# A nanobody against an Enterococcus PqqD family protein

The starting design is a 113-residue nanobody that lays its CDR2 along a strand of the target, a PqqD family protein from Enterococcus, and against a neighboring helix. Nothing here has been tested at the bench: the structures and all effects on binding are a model's predictions.

Target sequence: MRLNGELAYEKLGNDLYLSLNDEIYLLDNEVSIYIFELLKTNVALSHVKEKVLIRFADSGDYSNEEKEKYITEFISDLINNQILLQDQVNQ

Starting nanobody: QVQLQESGGGLVQPGGSLRLSCAASGTLVEDNLMGWYRQAPGKERELVASISAPGIMKYAESVEGRFTISRDNVKNTLYLQMNSLKPEDTAMYYCRDDDYESWGQGTQVTVSS

Numbering runs sequentially along each chain, without an antibody scheme. The binder's Met57 and Tyr59 form backbone hydrogen bonds with Leu26 and Ile24 of the target strand. On the helix side, the binder's Ser52 hydrogen-bonds to Asp77, Pro54 rests against Tyr70, Glu73 and Phe74, and Ile56 and Lys58 touch both strand and helix. From the framework, Glu64 leans on the target's Ile24, while Glu61 makes a backbone hydrogen bond with the target's Asp22, despite their like charges.

## Trial 1: A53G

Introduce A53G and predicted binding hardly shifts. Neither alanine nor glycine at this CDR2 position keeps a steady contact with the target. The backbone bond from the binder's Glu61 to Asp22 disappears, apparently at little cost. The starting design remains the baseline.

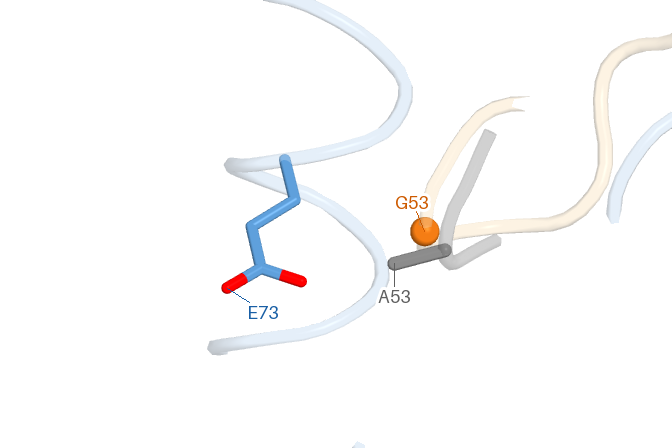
A53G near the target's Glu73, with the old side chain in gray, the new one in orange and target residues in blue. Only one of the repeated predictions is pictured each time, with dashes for its possible hydrogen bonds; the text follows the consensus of the predictions, so the two can differ.

## Trial 2: M57W

The binder takes M57W, and what follows is a severe predicted loss of binding. Methionine lies against the target's Leu26 and Asp28, whereas with tryptophan the model finds no convincing placement for the nanobody. The rigid indole may be too bulky to sit there while the backbones stay paired.

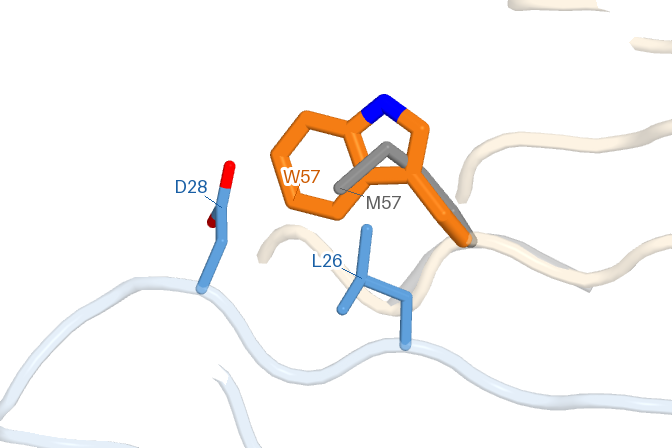
M57W beside the target's Leu26 and Asp28.

## Trial 3: K58R

The modeled complex suggests that K58R loosens binding relative to the baseline. Lysine lies along the target's Glu23 and Tyr25, forming a salt bridge with Glu23 and a hydrogen bond to Asn81. Arginine keeps all of these. The binder's Glu61 loses its backbone bond, but that also happens with the neutral A53G, so the contacts do not explain the decline.

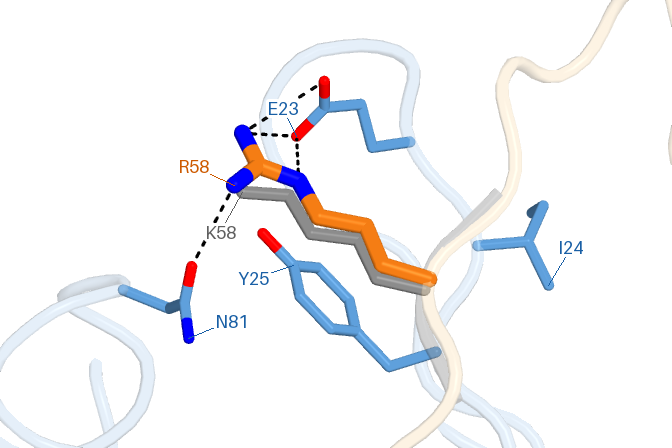
K58R with the target's Glu23, Ile24, Tyr25 and Asn81.

## Trial 4: M57L

Set M57L against the baseline, and the predicted advantage goes to the baseline. Leucine keeps the backbone bond and packing with the target's Leu26 but no longer reaches Asp28. Farther along, the binder's Glu61 loses both its bond and its packing with Asp22. A shorter, branched side chain probably covers this stretch less well than methionine.

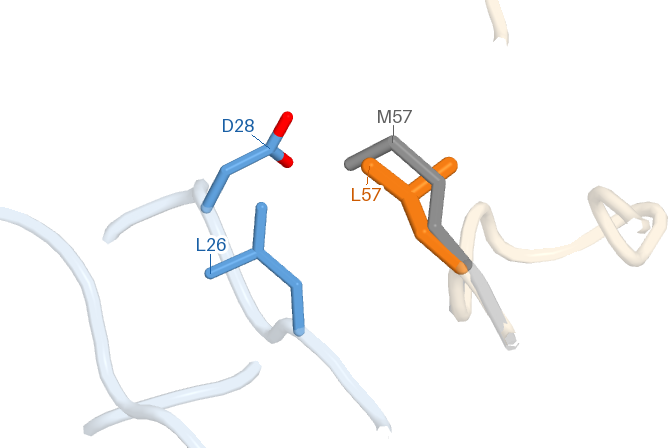
M57L alongside Leu26 and Asp28 of the target.

## Trial 5: S52K

The predicted effect of S52K is much weaker binding. Serine hydrogen-bonds to Asp77 on the target helix, and although lysine could in principle pair with that carboxylate, the variant has no reliable docked arrangement. I suspect the space suits a short hydroxyl group and cannot take a long chain, even one of complementary charge.

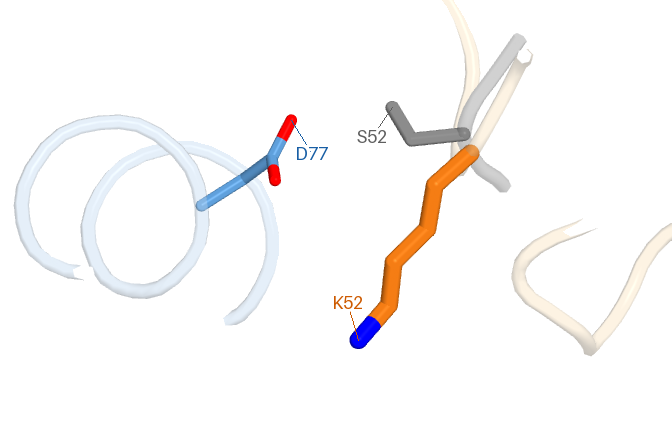
S52K next to the target's Asp77.

## Trial 6: Y59H

The Y59H variant is predicted to bind far more loosely than the baseline. The binder's Tyr59 holds the target's Ile24 through the backbone, a bond histidine could also make, yet the modeled complex becomes uncertain. The contacts give no direct reason; perhaps a smaller, more polar ring supports this end of CDR2 poorly.

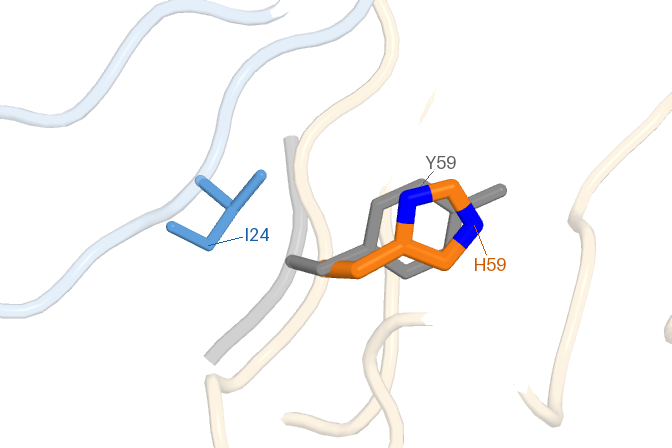
Y59H beside the target's Ile24.

## Trial 7: I56S

Put in I56S and you get a steep decline in predicted binding. Isoleucine nestles between strand and helix, against the target's Leu27, Phe74 and Asp77. With serine, the model cannot settle on a binding mode. This looks like the loss of a hydrophobic anchor, since a small hydroxyl side chain is a poor partner for leucine and phenylalanine.

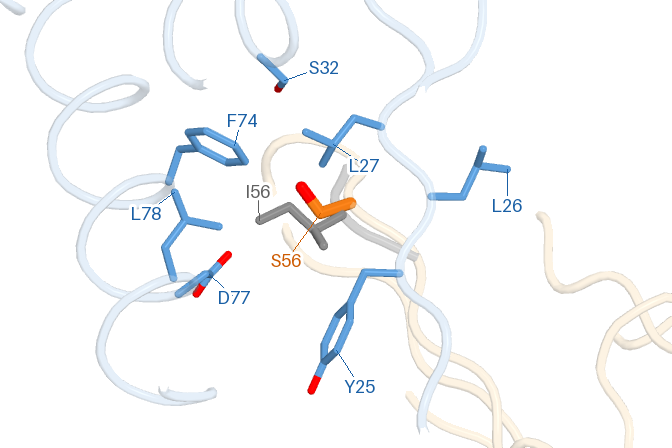
I56S among target residues including Leu27, Phe74, Asp77 and Leu78.

## Trial 8: K58I

Changing the binder by K58I greatly impairs computed binding. No dependable complex remains to inspect, but isoleucine can supply neither lysine's salt bridge to the target's Glu23 nor its hydrogen bond to Asn81. Hydrocarbon alone seems insufficient here, even with the target's Tyr25 close by.

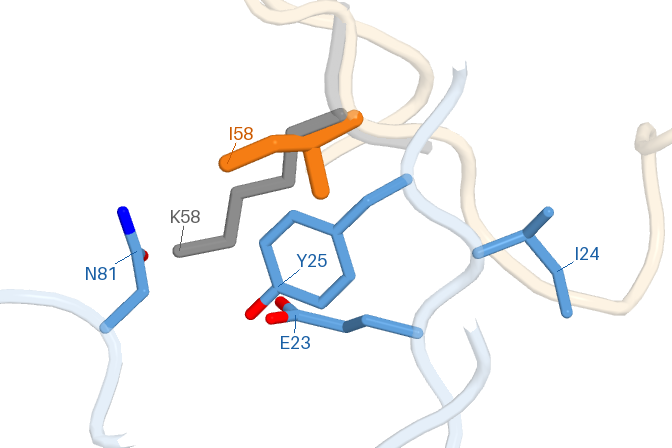
K58I with Glu23, Ile24, Tyr25 and Asn81 of the target.

## Trial 9: G55Y

The model suggests that G55Y loosens binding drastically compared with the baseline. The binder's Gly55, in CDR2, only grazes the target's Leu26, and with tyrosine the nanobody's position becomes unclear. Little direct contact is at stake, so the broad ring may be hard to accommodate or may disturb the loop. The baseline is still the starting design.

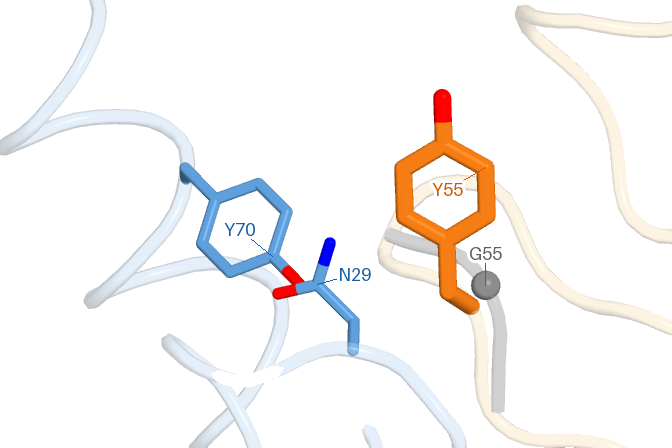
G55Y near the target's Asn29 and Tyr70.

## Trial 10: Y59F

Between Y59F and the baseline, predicted binding favors the variant. Phenylalanine keeps the backbone bond to the target's Ile24, the binder's Glu61 loses its bond to Asp22, and no new contact accounts for the gain. Taken with Y59H, this suggests a preference for a nonpolar six-membered ring, with no need for the hydroxyl. Y59F is carried forward as the new baseline.

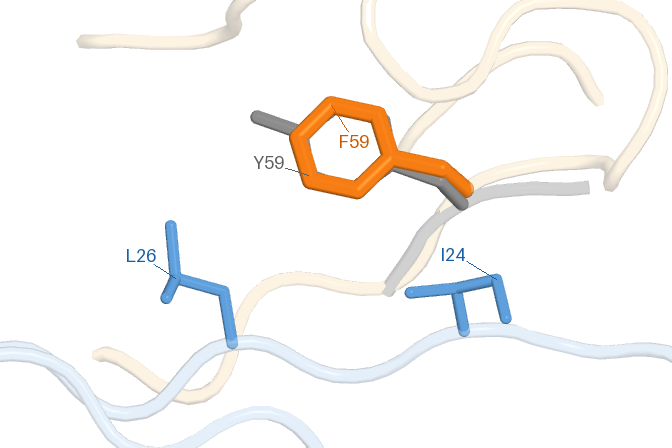
Y59F beside the target's Ile24 and Leu26.

## Trial 11: G55K

The expected effect of G55K is stronger binding. Where glycine merely brushes the target's Leu26, lysine forms a salt bridge with Asp28, in the loop just beyond the strand. So glycine is not essential here. A slender, flexible, positive side chain can presumably reach that acid without the difficulties of a tyrosine ring. The baseline now carries G55K/Y59F.

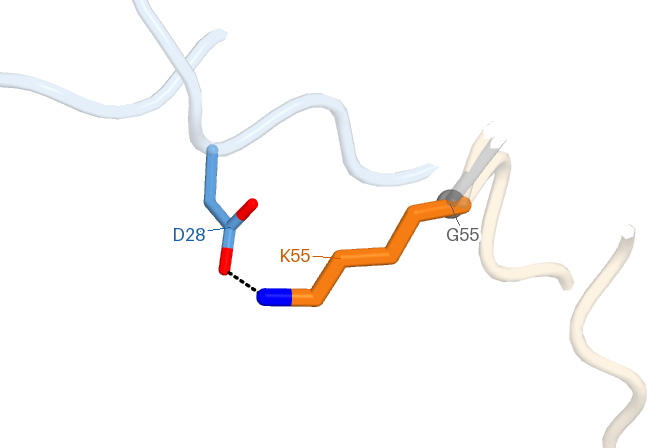
G55K with the target's Asp28.

## Trial 12: K58Y

For K58Y, the prediction is a much looser binder than the baseline. Lysine's links to the target's Glu23, Tyr25 and Asn81 give way to a complex the model cannot define. Tyrosine can donate a hydrogen bond but, like isoleucine, lacks the charge. Since arginine costs less than either, I read this site as wanting a positive charge first and lysine's shape second.

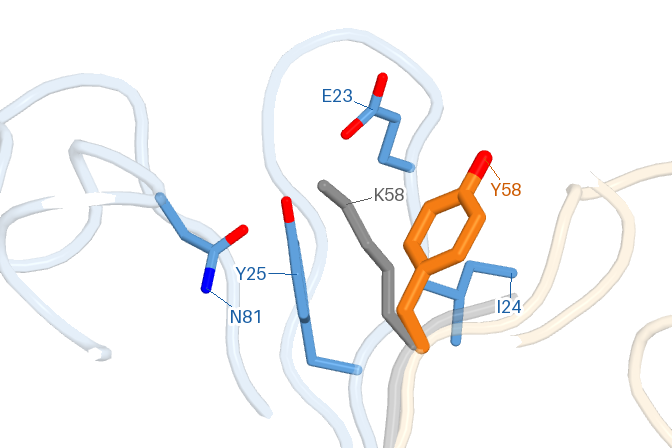
K58Y among the target's Glu23, Ile24, Tyr25 and Asn81.

## Trial 13: M57N

Introduce M57N and modeled binding falls sharply. Methionine spans the target's Leu26 and Asp28, while the asparagine variant yields no trustworthy docking. Its short, polar amide is probably a poor substitute for a long, nonpolar chain lying against leucine.

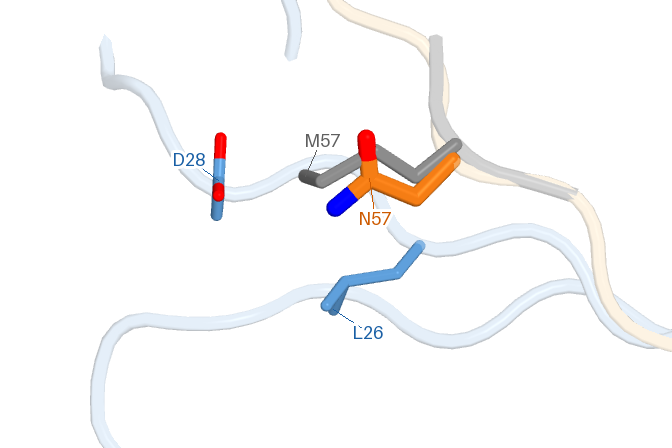
M57N near the target's Leu26 and Asp28.

## Trial 14: M57V

The binder receives M57V, and a large predicted impairment follows. Valine is hydrophobic and generally comfortable in strands, yet the nanobody again has no clear seat on the target. It presumably falls short of methionine's reach across the target's Leu26 and Asp28, which would also fit the milder loss with the somewhat longer leucine. The binder keeps Met57.

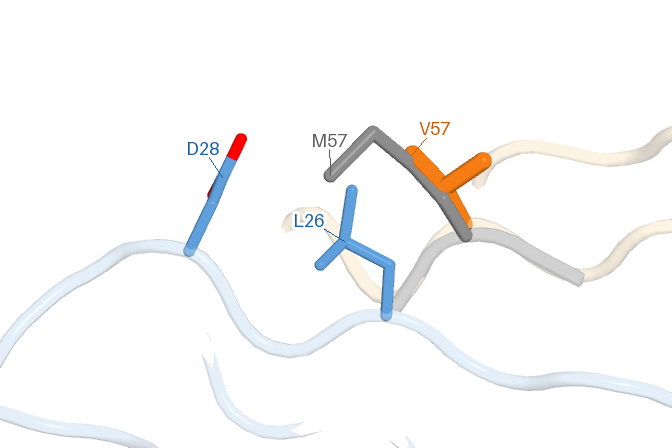
M57V next to Leu26 and Asp28 of the target.

## Trial 15: S52Q

Modeling suggests that S52Q binds far more weakly than the baseline. Glutamine could chemically replace serine's hydrogen bond to the target's Asp77, but no credible complex emerges. With a charged and a neutral long side chain both faring badly, size is the likeliest constraint.

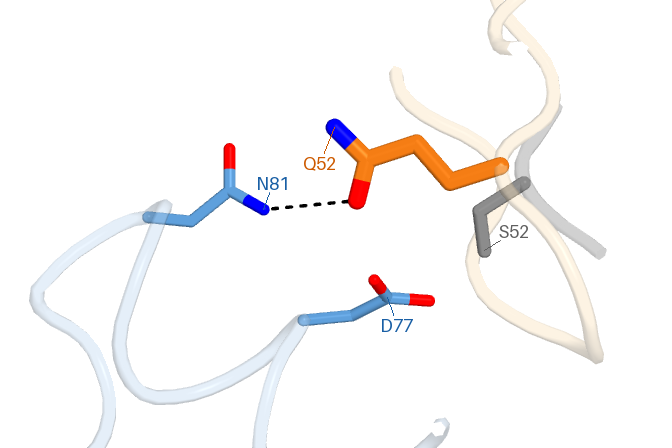
S52Q with the target's Asp77 and Asn81.

## Trial 16: I56V

Weigh I56V against the baseline, and the computed advantage lies with the variant. In this baseline, isoleucine touches the target's Leu78 as well as Leu27, Phe74 and Asp77. Valine gives up Leu78 and keeps the rest, so the contacts alone do not explain the improvement. It may fit more easily while preserving the hydrophobic character that serine lacks. The mutation is kept.

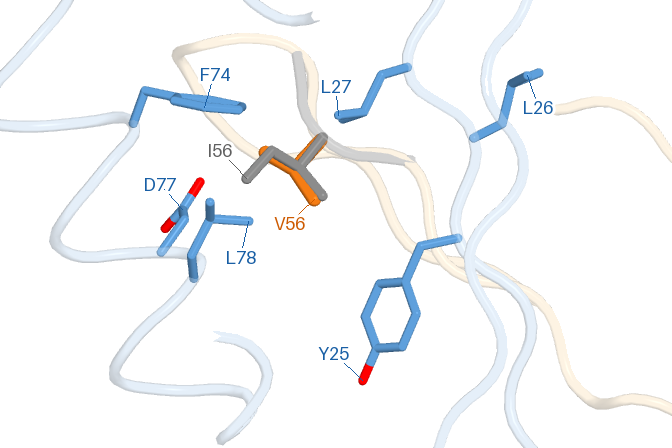
I56V among target residues including Leu27, Phe74, Asp77 and Leu78.

## The resulting design: G55K/I56V/Y59F

The best design overall is G55K/I56V/Y59F. It is predicted to bind far better than the start, and the model is confident of its interface.

Final nanobody: QVQLQESGGGLVQPGGSLRLSCAASGTLVEDNLMGWYRQAPGKERELVASISAPKVMKFAESVEGRFTISRDNVKNTLYLQMNSLKPEDTAMYYCRDDDYESWGQGTQVTVSS

The strand pairing through the binder's positions 57 and 59 persists, now joined by the salt bridge from Lys55. The binder's Pro54 also makes a backbone hydrogen bond to Tyr70 and touches Asp77, though neither contact can be assigned to a single mutation. Its Glu61 remains near the target's like-charged Asp22, without the original backbone bond.

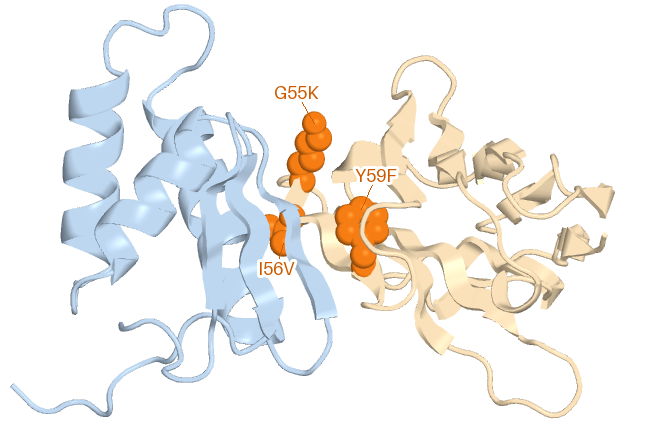
The whole final complex, with the target in pale blue, the binder in pale orange and side chains that differ from the start as orange spheres.

## What this target wants from a binder

The predictions favor a CDR2 that pairs its backbone with the target's Ile24 and Leu26 and presents closely fitted side chains on either side. On the binder, that means a compact hydrophobic residue at 56, with valine ahead of isoleucine, a long, flexible methionine at 57, and phenylalanine at 59. Pro54 covers the target helix, although no substitution tests its importance.

The target's acids are best met by specific partners: the binder's small Ser52 for Asp77, Lys55 for Asp28 and Lys58 for Glu23. By contrast, the binder's Ala53 methyl group and Glu61 backbone bond appear dispensable.

The predictions argue against long side chains at binder position 52, tyrosine at 55, serine at 56 and histidine at 59. They also disfavor bulky, branched or short polar replacements at 57 and loss of the charge at 58, where even arginine falls short of lysine.